# Nanobody variants against a Gluconobacter DUF3850 protein

The binder covers a patch of the DUF3850 domain-containing protein from Gluconobacter that has two parts. One is a helix presenting a glutamate among nonpolar and aromatic side chains. The other is a stretch of strand and loop that mixes hydrophobic residues with threonines and an asparagine. All structures and outcomes here are computed predictions, untested by experiment.

Target sequence: MRRIHELKTAPIYYESVVLRQKTAEVRLDDRGYQVGDLVELYPWTEALGRIGTNSIVREITFILHADEGPWLSPGHVMLCFGDPA

Starting nanobody (VHH): QWQLVESGGGLVQAGGSLRLSCTASGFDLGRFWVGWYRQTAGNEREWVALITIAGMTDYADSVKGRFTISRDNAKNTVYLQMNSLKPEDTAVYYCTAVLYDARLGRPLEYWGQGTPVTVSS

Co-folded model of the target and the binder:
Amino acid sequence: MRRIHELKTAPIYYESVVLRQKTAEVRLDDRGYQVGDLVELYPWTEALGRIGTNSIVREITFILHADEGPWLSPGHVMLCFGDPA
Amino acid sequence: QWQLVESGGGLVQAGGSLRLSCTASGFDLGRFWVGWYRQTAGNEREWVALITIAGMTDYADSVKGRFTISRDNAKNTVYLQMNSLKPEDTAVYYCTAVLYDARLGRPLEYWGQGTPVTVSS
């Protein structure tokens, strides 16, 4: 069964994902992300919480792990995503 | 220096219309997500409507089909057209502008002072 990860996303990043300008997300791997999982991104800020009712769903197509090179902080991943299949 | 000012509120009969304006000075509102919230005495602020930088819109269920948010960047202004007003829409209406600038690493949030709307039955 495919997992869906709900991800709080800053407004400018959220809008860039919707516009297909941003196709990756860097996060602490606190969820055990796997290729094929879904991510649901929603706009959020600390002061307002969730903004509006809209969200966008993408599918994880590739993961760069922190131990593969010097580019990510320990424990972090880069989630590359596209349209769900 | 950096201000949001709401205007256009007032007293209106049920079924009537009002157009609220939210005008920024000191900054470019077109770089912000803009929302309208409303508040009645003793209650938390309730989200009403949102327009993004790209012009995408979203509305609370209670106002869908009656309220329309729009943006005029040349006038540095966001509007809330409120049609088919109900007594339940009576509140102080606030606009807010939100930007998260990743290069600066901080959110920017501005709130207006509010404009009261009273809908009589």
């Amino acid at each position: 069964m495919r997992r869906i990860h709900e991800l709080k996303t800053a407004p400018i990043y959220y809008e860039s994902v919707v516009l297909r300008q941003k196709t990756a997300e860097v996060r602490l791997d606190d969820r055990g992300y796997q290729v094929g999982d879904l991510v649901e991104l929603y706009p959020w800020t600390e002061a307002l919480g969730r903004i509006g009712t809209n969200s966008i769903v993408r599918e994880i197509t590739f993961i760069l792990h922190a131990d593969e090179g010097p580019w990510l902080s320990p424990g972090h991943v880069m989630l590359c995503f596209g349209d769900p299949a | 220096q950096w201000q949001l000012v709401e205007s256009g509120g007032g007293l209106v009969q049920a079924g009537g219309s009002l157009r609220l304006s939210c005008t920024a000075s000191g900054f470019d509102l077109g770089r912000f997500w803009v929302g309208w919230y409303r508040q009645t005495a003793g209650n938390e602020r309730e989200w009403v409507a949102l327009i993004t930088i790209a012009g995408m819109t979203d509305y609370a269920d209670s106002v869908k089909g009656r309220f329309t948010i729009s943006r005029d960047n040349a006038k540095n202004t966001v509007y809330l057209q409120m049609n088919s007003l109900k007594p339940e829409d009576t509140a102080v209406y606030y606009c807010t502008a939100v930007l998260y600038d990743a290069r600066l690493g901080r959110p920017l949030e501005y709130w207006g002072q509010g404009t009261p709307v009273t809908v009589s039955s």

Numbering is sequential along each chain and follows no antibody scheme. At the start, binder Trp33 in CDR1, and Thr52 and the backbone of Ile53 and Ala54 in CDR2, hydrogen-bond to target Glu15. Binder Asp58 bonds to target Thr53 and Asn54, while Tyr100 in CDR3 lies against target Ala10 and Tyr13. Each round makes swaps in the binder and is compared with the parent sequence, the best design so far.

## Round 1: Met56 to Lys, Glu109 to Tyr

Met56 rests against target Glu15 and Val18, and Glu109 hydrogen-bonds to target Thr45. The pair is strongly disfavored by the calculation. The variant cannot be placed reliably on the target, so contacts offer no explanation.

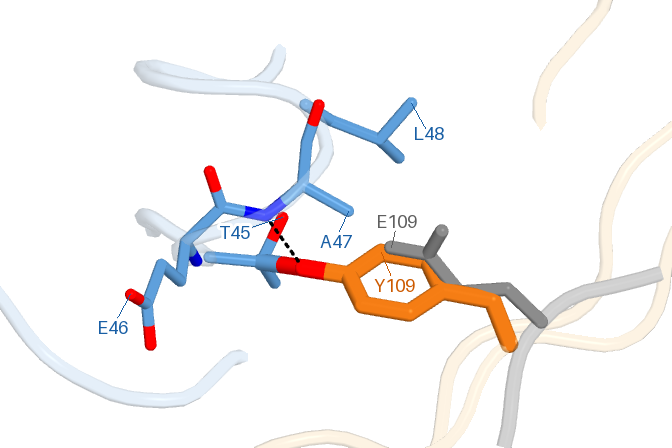
Glu109 to Tyr, with the old side chain gray, the new one orange, and target Thr45, Glu46, Ala47 and Leu48 blue. These views use one predicted model apiece and draw its polar contacts as dashes; the text goes by what most predictions agree on, which may be fewer bonds.

## Round 2: Ala102 to Pro, Glu109 to Val

Both swaps are in CDR3, where Ala102 makes no lasting contact and Glu109 bonds to target Thr45. Computed binding goes up, and this becomes the parent sequence. Pro102 stays off the target, and Val109 only grazes target Ala47. Proline may stiffen the loop, or losing the charge may help, but the effects cannot be separated.

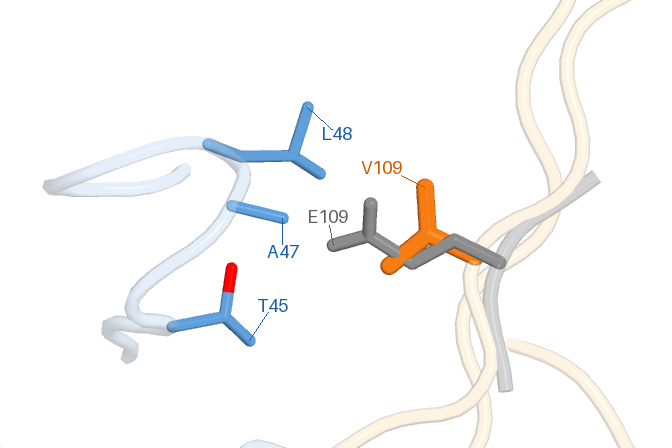
Glu109 to Val beside target Thr45, Ala47 and Leu48.

## Round 3: Val98 to Phe, Leu99 to Thr

In CDR3, Val98 just reaches target Pro11, Thr45 and Leu48, while Leu99 has no regular partner. Predicted binding is essentially unchanged, and the parent sequence stays. Phe98 presses against target Pro11, Leu48 and Ile51, and Thr99 remains unengaged. The added contact brings no net benefit in this pairing.

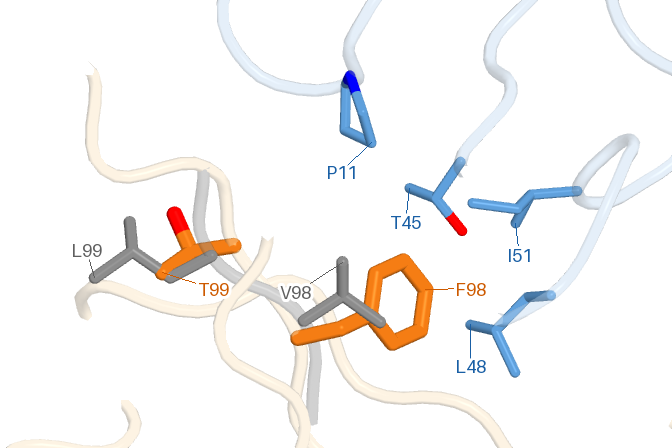
Val98 to Phe and Leu99 to Thr, with target Pro11, Thr45, Leu48 and Ile51.

## Round 4: Ile53 to Lys, Val98 to Trp

The Ile53 backbone bonds to target Glu15, and Val98 sits loosely by target Pro11, Thr45 and Leu48. This variant is expected to be a much weaker binder. Trp98 meets the same residues as phenylalanine does, while Lys53 loses the backbone bond. A disturbed CDR2, an oversized ring at 98, or both could be responsible.

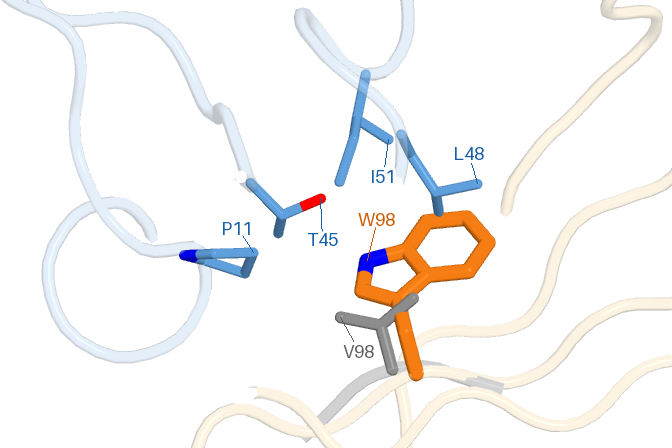
Val98 to Trp among target Pro11, Thr45, Leu48 and Ile51.

## Round 5: Met56 to Ile, Val98 to Ala

Met56 covers target Glu15 and Val18, and Val98 skims target Pro11, Thr45 and Leu48. The variant underperforms in silico. Ile56 keeps only Val18 and Ala98 falls out of contact, although the backbone of binder Thr57 gains a bond to target Asn54. The shorter side chains probably leave the interface less well filled.

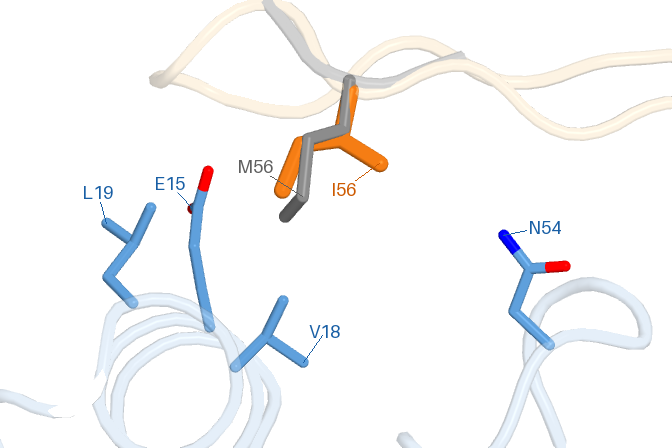
Met56 to Ile near target Glu15, Val18, Leu19 and Asn54.

## Round 6: Thr52 to Arg, Gly55 to His

Thr52 lies against target Glu15 and hydrogen-bonds to it, with Gly55 at the edge of contact. Computed binding goes down sharply. Arg52 forms a salt bridge with Glu15 and reaches target Tyr14, while His55 holds no contact. Binder Ile53 and Ala54 both lose their backbone bonds to Glu15, suggesting that a charge pair cannot replace a loop fitted closely around the carboxylate.

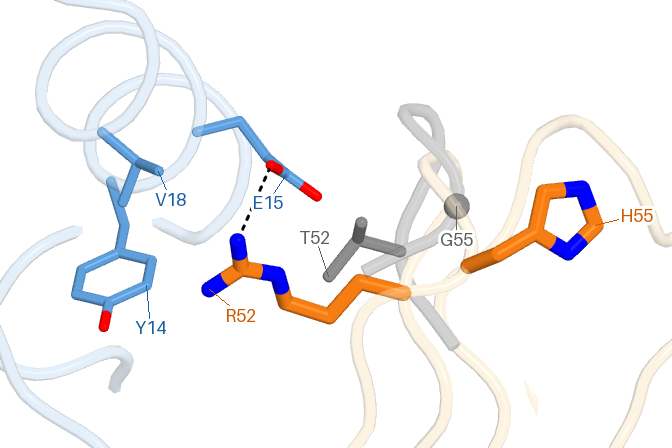
Thr52 to Arg and Gly55 to His, with target Tyr14, Glu15 and Val18.

## Round 7: Trp33 to Leu, Asp58 to Ser

Trp33 spans target Pro11, Tyr14, Pro43 and Ile51 and bonds to Glu15. Asp58 bonds to the target backbone at Thr53 and Asn54 and to the Thr53 side chain. These swaps are expected to hurt badly, and no dependable binding geometry emerges. Leucine lacks the broad ring and its NH donor, and serine is shorter and uncharged, so either loss could matter.

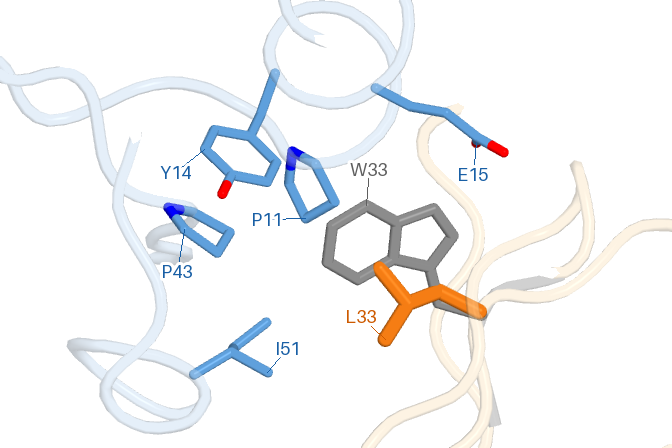
Trp33 to Leu facing target Pro11, Tyr14, Glu15, Pro43 and Ile51.

## Round 8: Ile53 to Lys, Met56 to Tyr

Ile53 holds target Glu15 through its backbone, and Met56 leans on target Glu15 and Val18. The calculation disfavors the combination. Lys53 only brushes Glu15, and Tyr56 contacts Val18 alone. A looser hold on the glutamate is the likely cost.

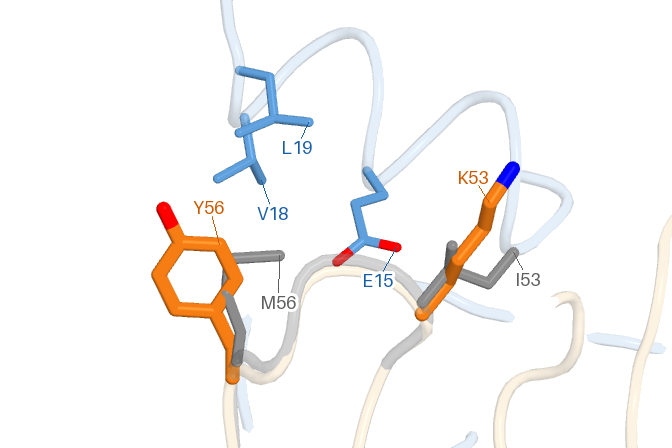
Met56 to Tyr and Ile53 to Lys, with target Glu15, Val18 and Leu19.

## Round 9: Met56 to Phe, Asp58 to Ser

Met56 meets the target helix at Glu15 and Val18, while Asp58 bonds to the target loop at Thr53 and Asn54. In silico, the variant underperforms by a wide margin, and its position on the target is uncertain. Ser58 is shared with round 7, which casts suspicion on it without isolating it.

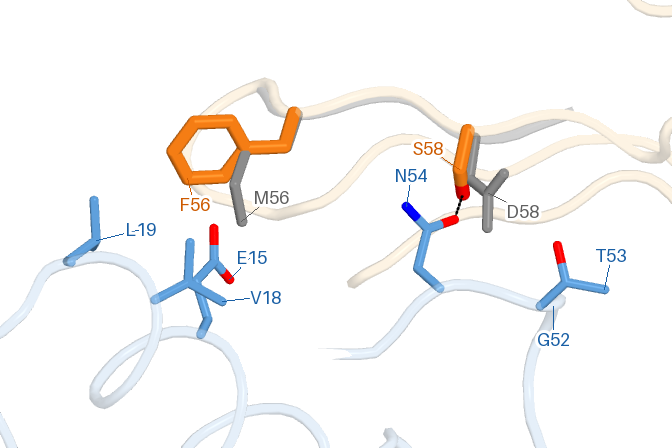
Asp58 to Ser and Met56 to Phe, with target Glu15, Val18, Thr53 and Asn54.

## Round 10: Gly55 to Asp, Met56 to Ile

Gly55 is in marginal contact with target Glu15, and Met56 lies across target Glu15 and Val18. Computed binding holds level, so neither swap is kept. Asp55 finds no partner, Ile56 lightly touches target Glu15, Val18 and Asn54, and binder Ile53 loses its backbone bond. The contacts do not explain why these losses are tolerated.

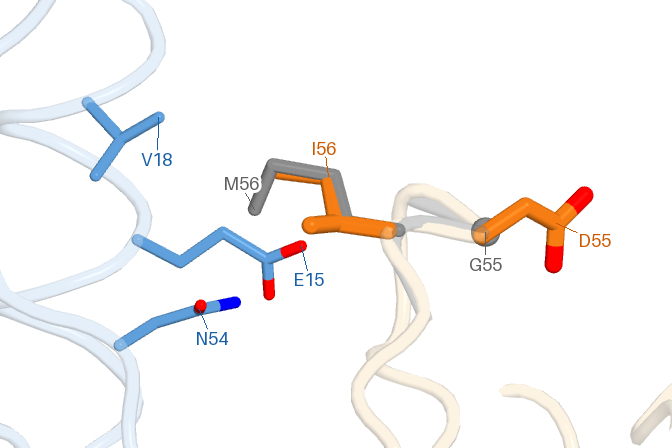
Met56 to Ile and Gly55 to Asp, with target Glu15, Val18 and Asn54.

## Round 11: Val98 to Ile, Pro107 to Asp

Val98 makes glancing contact with target Pro11, Thr45 and Leu48, and Pro107, also in CDR3, rests on Thr45. The pair is favored by the calculation and joins the parent sequence. Ile98 and binder Tyr37 now sit against target Leu48, and Asp107 contacts target Pro11 and Thr45. Isoleucine's extra carbon may fill a small gap, though Asp107 could contribute as much.

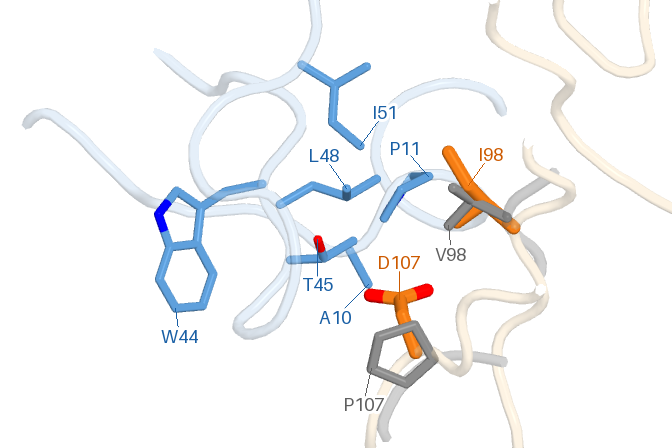
Val98 to Ile and Pro107 to Asp, with target Pro11, Thr45, Leu48 and Ile51.

## Round 12: Met56 to Ile, Ile98 to Ala

Met56 contacts target Glu15 and Val18, and Ile98 contacts target Leu48. A weaker binder is expected. Both new side chains keep only faint contact with those partners. Since Ile56 is tolerated in round 10, alanine at 98 is the likelier cause here and in round 5.

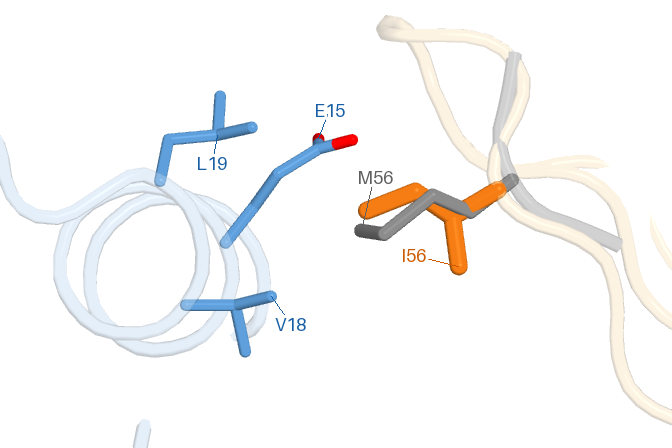
Met56 to Ile alongside target Glu15, Val18 and Leu19.

## Round 13: Asp58 to Tyr, Ile98 to Pro

Asp58 hydrogen-bonds to target Thr53 and Asn54, and Ile98 abuts target Leu48. Computed binding drops steeply, with no reliable placement of the nanobody. Tyrosine removes the carboxylate and proline may distort the base of CDR3, so either could be to blame.

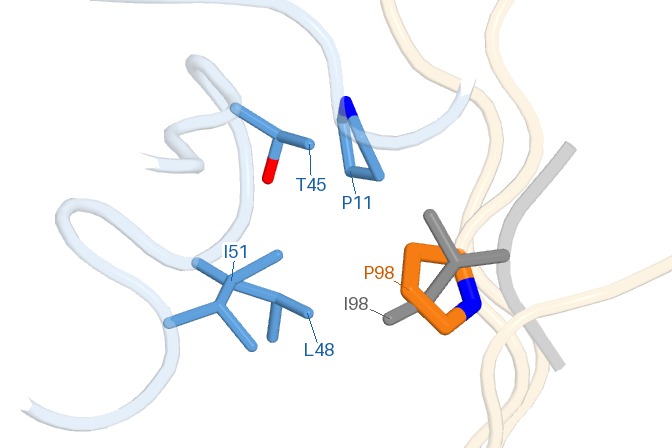
Ile98 to Pro near target Pro11, Thr45, Leu48 and Ile51.

## Round 14: Leu50 to Phe, Ile53 to His

In CDR2, Leu50 touches target Ile51, and the Ile53 backbone bonds to target Glu15. Together the swaps are expected to hurt. Phe50 still meets Ile51, now joined by binder Trp33, and His53 bonds to Glu15. Binder Asp107 gains a bond to the backbone of target Ala47, but binder Val109 leaves target Ala47 and Leu48. The bulkier rings may shift how the nanobody sits.

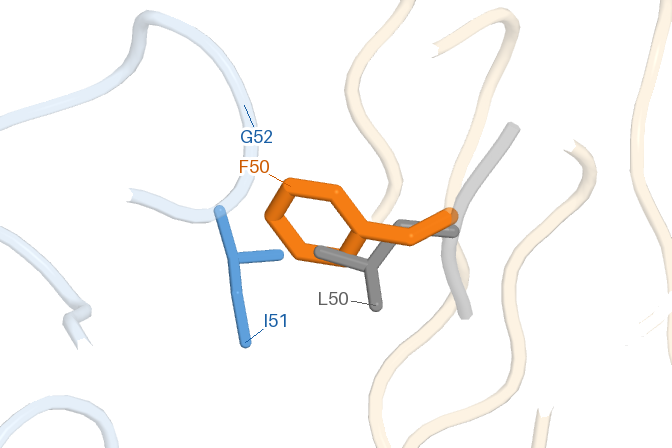
Leu50 to Phe beside target Ile51 and Gly52.

## Round 15: Ile53 to Leu, Thr57 to Gln

Ile53 supplies its backbone bond to target Glu15, and Thr57 in CDR2 grazes target Asn54. The calculation has no clear preference, and the parent sequence stands. Leu53 and Gln57 reproduce those contacts, although binder Thr52 fits less closely against Glu15. A similar aliphatic residue at 53 probably preserves the loop's shape.

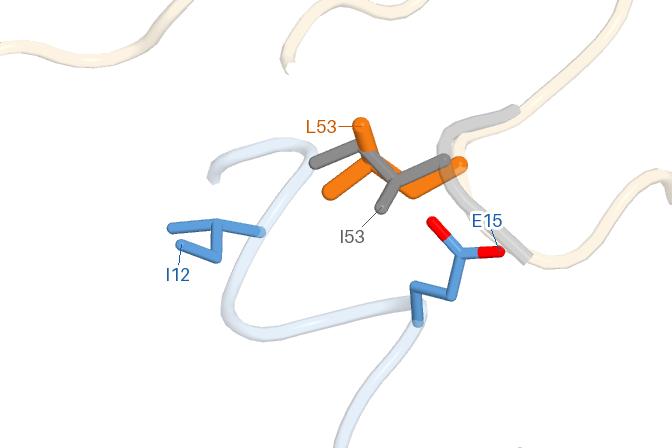
Ile53 to Leu with target Ile12 and Glu15.

## Round 16: Asp58 to Tyr, Tyr100 to Leu

Asp58 bonds to target Thr53 and Asn54. Tyr100 covers target Ala10, Ile12 and Tyr13 and hydrogen-bonds to Tyr13. The variant is heavily disfavored by the calculation. Tyr58 lies against Asn54 without the hydrogen bonds, and Leu100 contacts target Ala10 and Pro11.

Elsewhere, binder Tyr37 leaves target Leu48 and binder Ile53 loses its bond to target Glu15, while binder Asp107 gains one to the backbone of target Ala47. Every variant lacking Asp58 fares far worse, which points to that swap, though losing the ring at 100 may add to the cost.

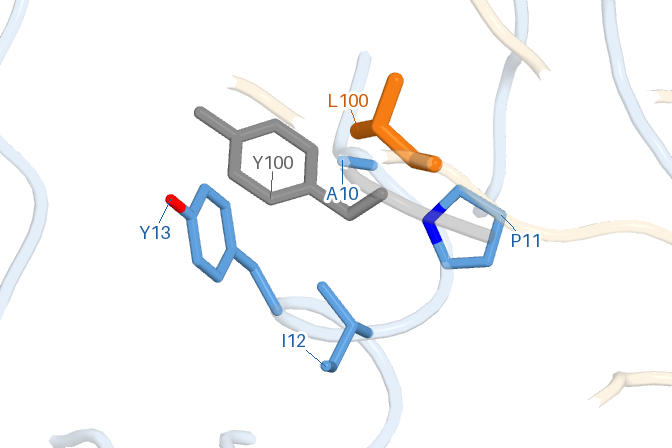
Tyr100 to Leu facing target Ala10, Pro11, Ile12 and Tyr13.

## Round 17: Leu99 to Thr, Tyr100 to Phe

Leu99 has no persistent contact, while Tyr100 lies over target Ala10, Ile12 and Tyr13 and bonds to Tyr13. This variant outperforms the parent sequence in silico and replaces it. Phe100 keeps the same neighbors without the hydrogen bond, and Thr99 just reaches Ile12. Binder Trp47 gains contact with target Thr53 as binder Tyr37 leaves target Leu48. The ring seems to matter more than its hydroxyl, but neither swap is tested alone.

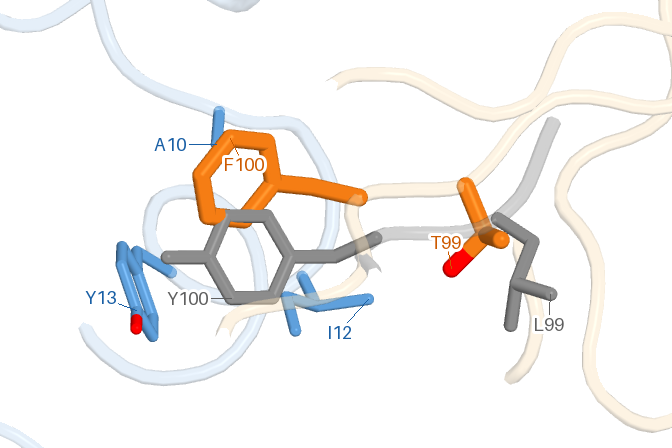
Tyr100 to Phe and Leu99 to Thr, with target Ala10, Ile12 and Tyr13.

## The resulting design

The round 17 variant is the best of the series and is expected to be a much stronger binder than the start, with a confidently predicted interface. It carries Val98 to Ile, Leu99 to Thr, Tyr100 to Phe, Ala102 to Pro, Pro107 to Asp and Glu109 to Val, all in CDR3.

Final sequence: QWQLVESGGGLVQAGGSLRLSCTASGFDLGRFWVGWYRQTAGNEREWVALITIAGMTDYADSVKGRFTISRDNAKNTVYLQMNSLKPEDTAVYYCTAITFDPRLGRDLVYWGQGTPVTVSS

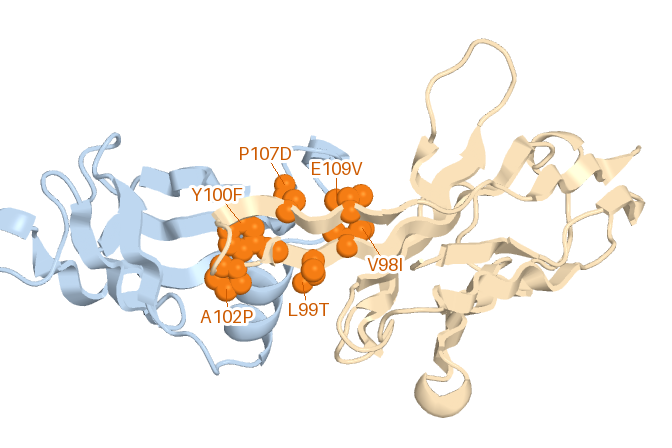
The final complex, with the target pale blue, the binder pale orange and the side chains that differ from the start as orange spheres.

## What this target wants from a binder

The predictions favor a close hydrogen-bonding cradle around target Glu15, built from binder Trp33, a small Thr52 and the backbone of residues 53 and 54. Isoleucine or leucine suits position 53, and no variant replacing the flexible Met56 comes out ahead. They also favor Asp58, whose carboxylate engages the target loop at Thr53 and Asn54.

Around these polar anchors, the preference is for nonpolar contact. In the best design, binder Trp47 and Leu50 cover target Ile51 to Thr53, while binder Ile98, Val109 and Trp111 gather around target Leu48. An aromatic ring at binder position 100 covers target Ala10, Ile12 and Tyr13, and binder Asp107 adds a bond to the backbone of target Glu46.

Because the swaps come in pairs, each warning is an inference. The predictions argue against replacing binder Trp33 or Asp58, crowding CDR2 with long basic or bulky aromatic side chains, and putting alanine, proline or tryptophan at 98. They favor refining the fit of CDR3 while leaving the hydrogen bonds of CDR1 and CDR2 in place.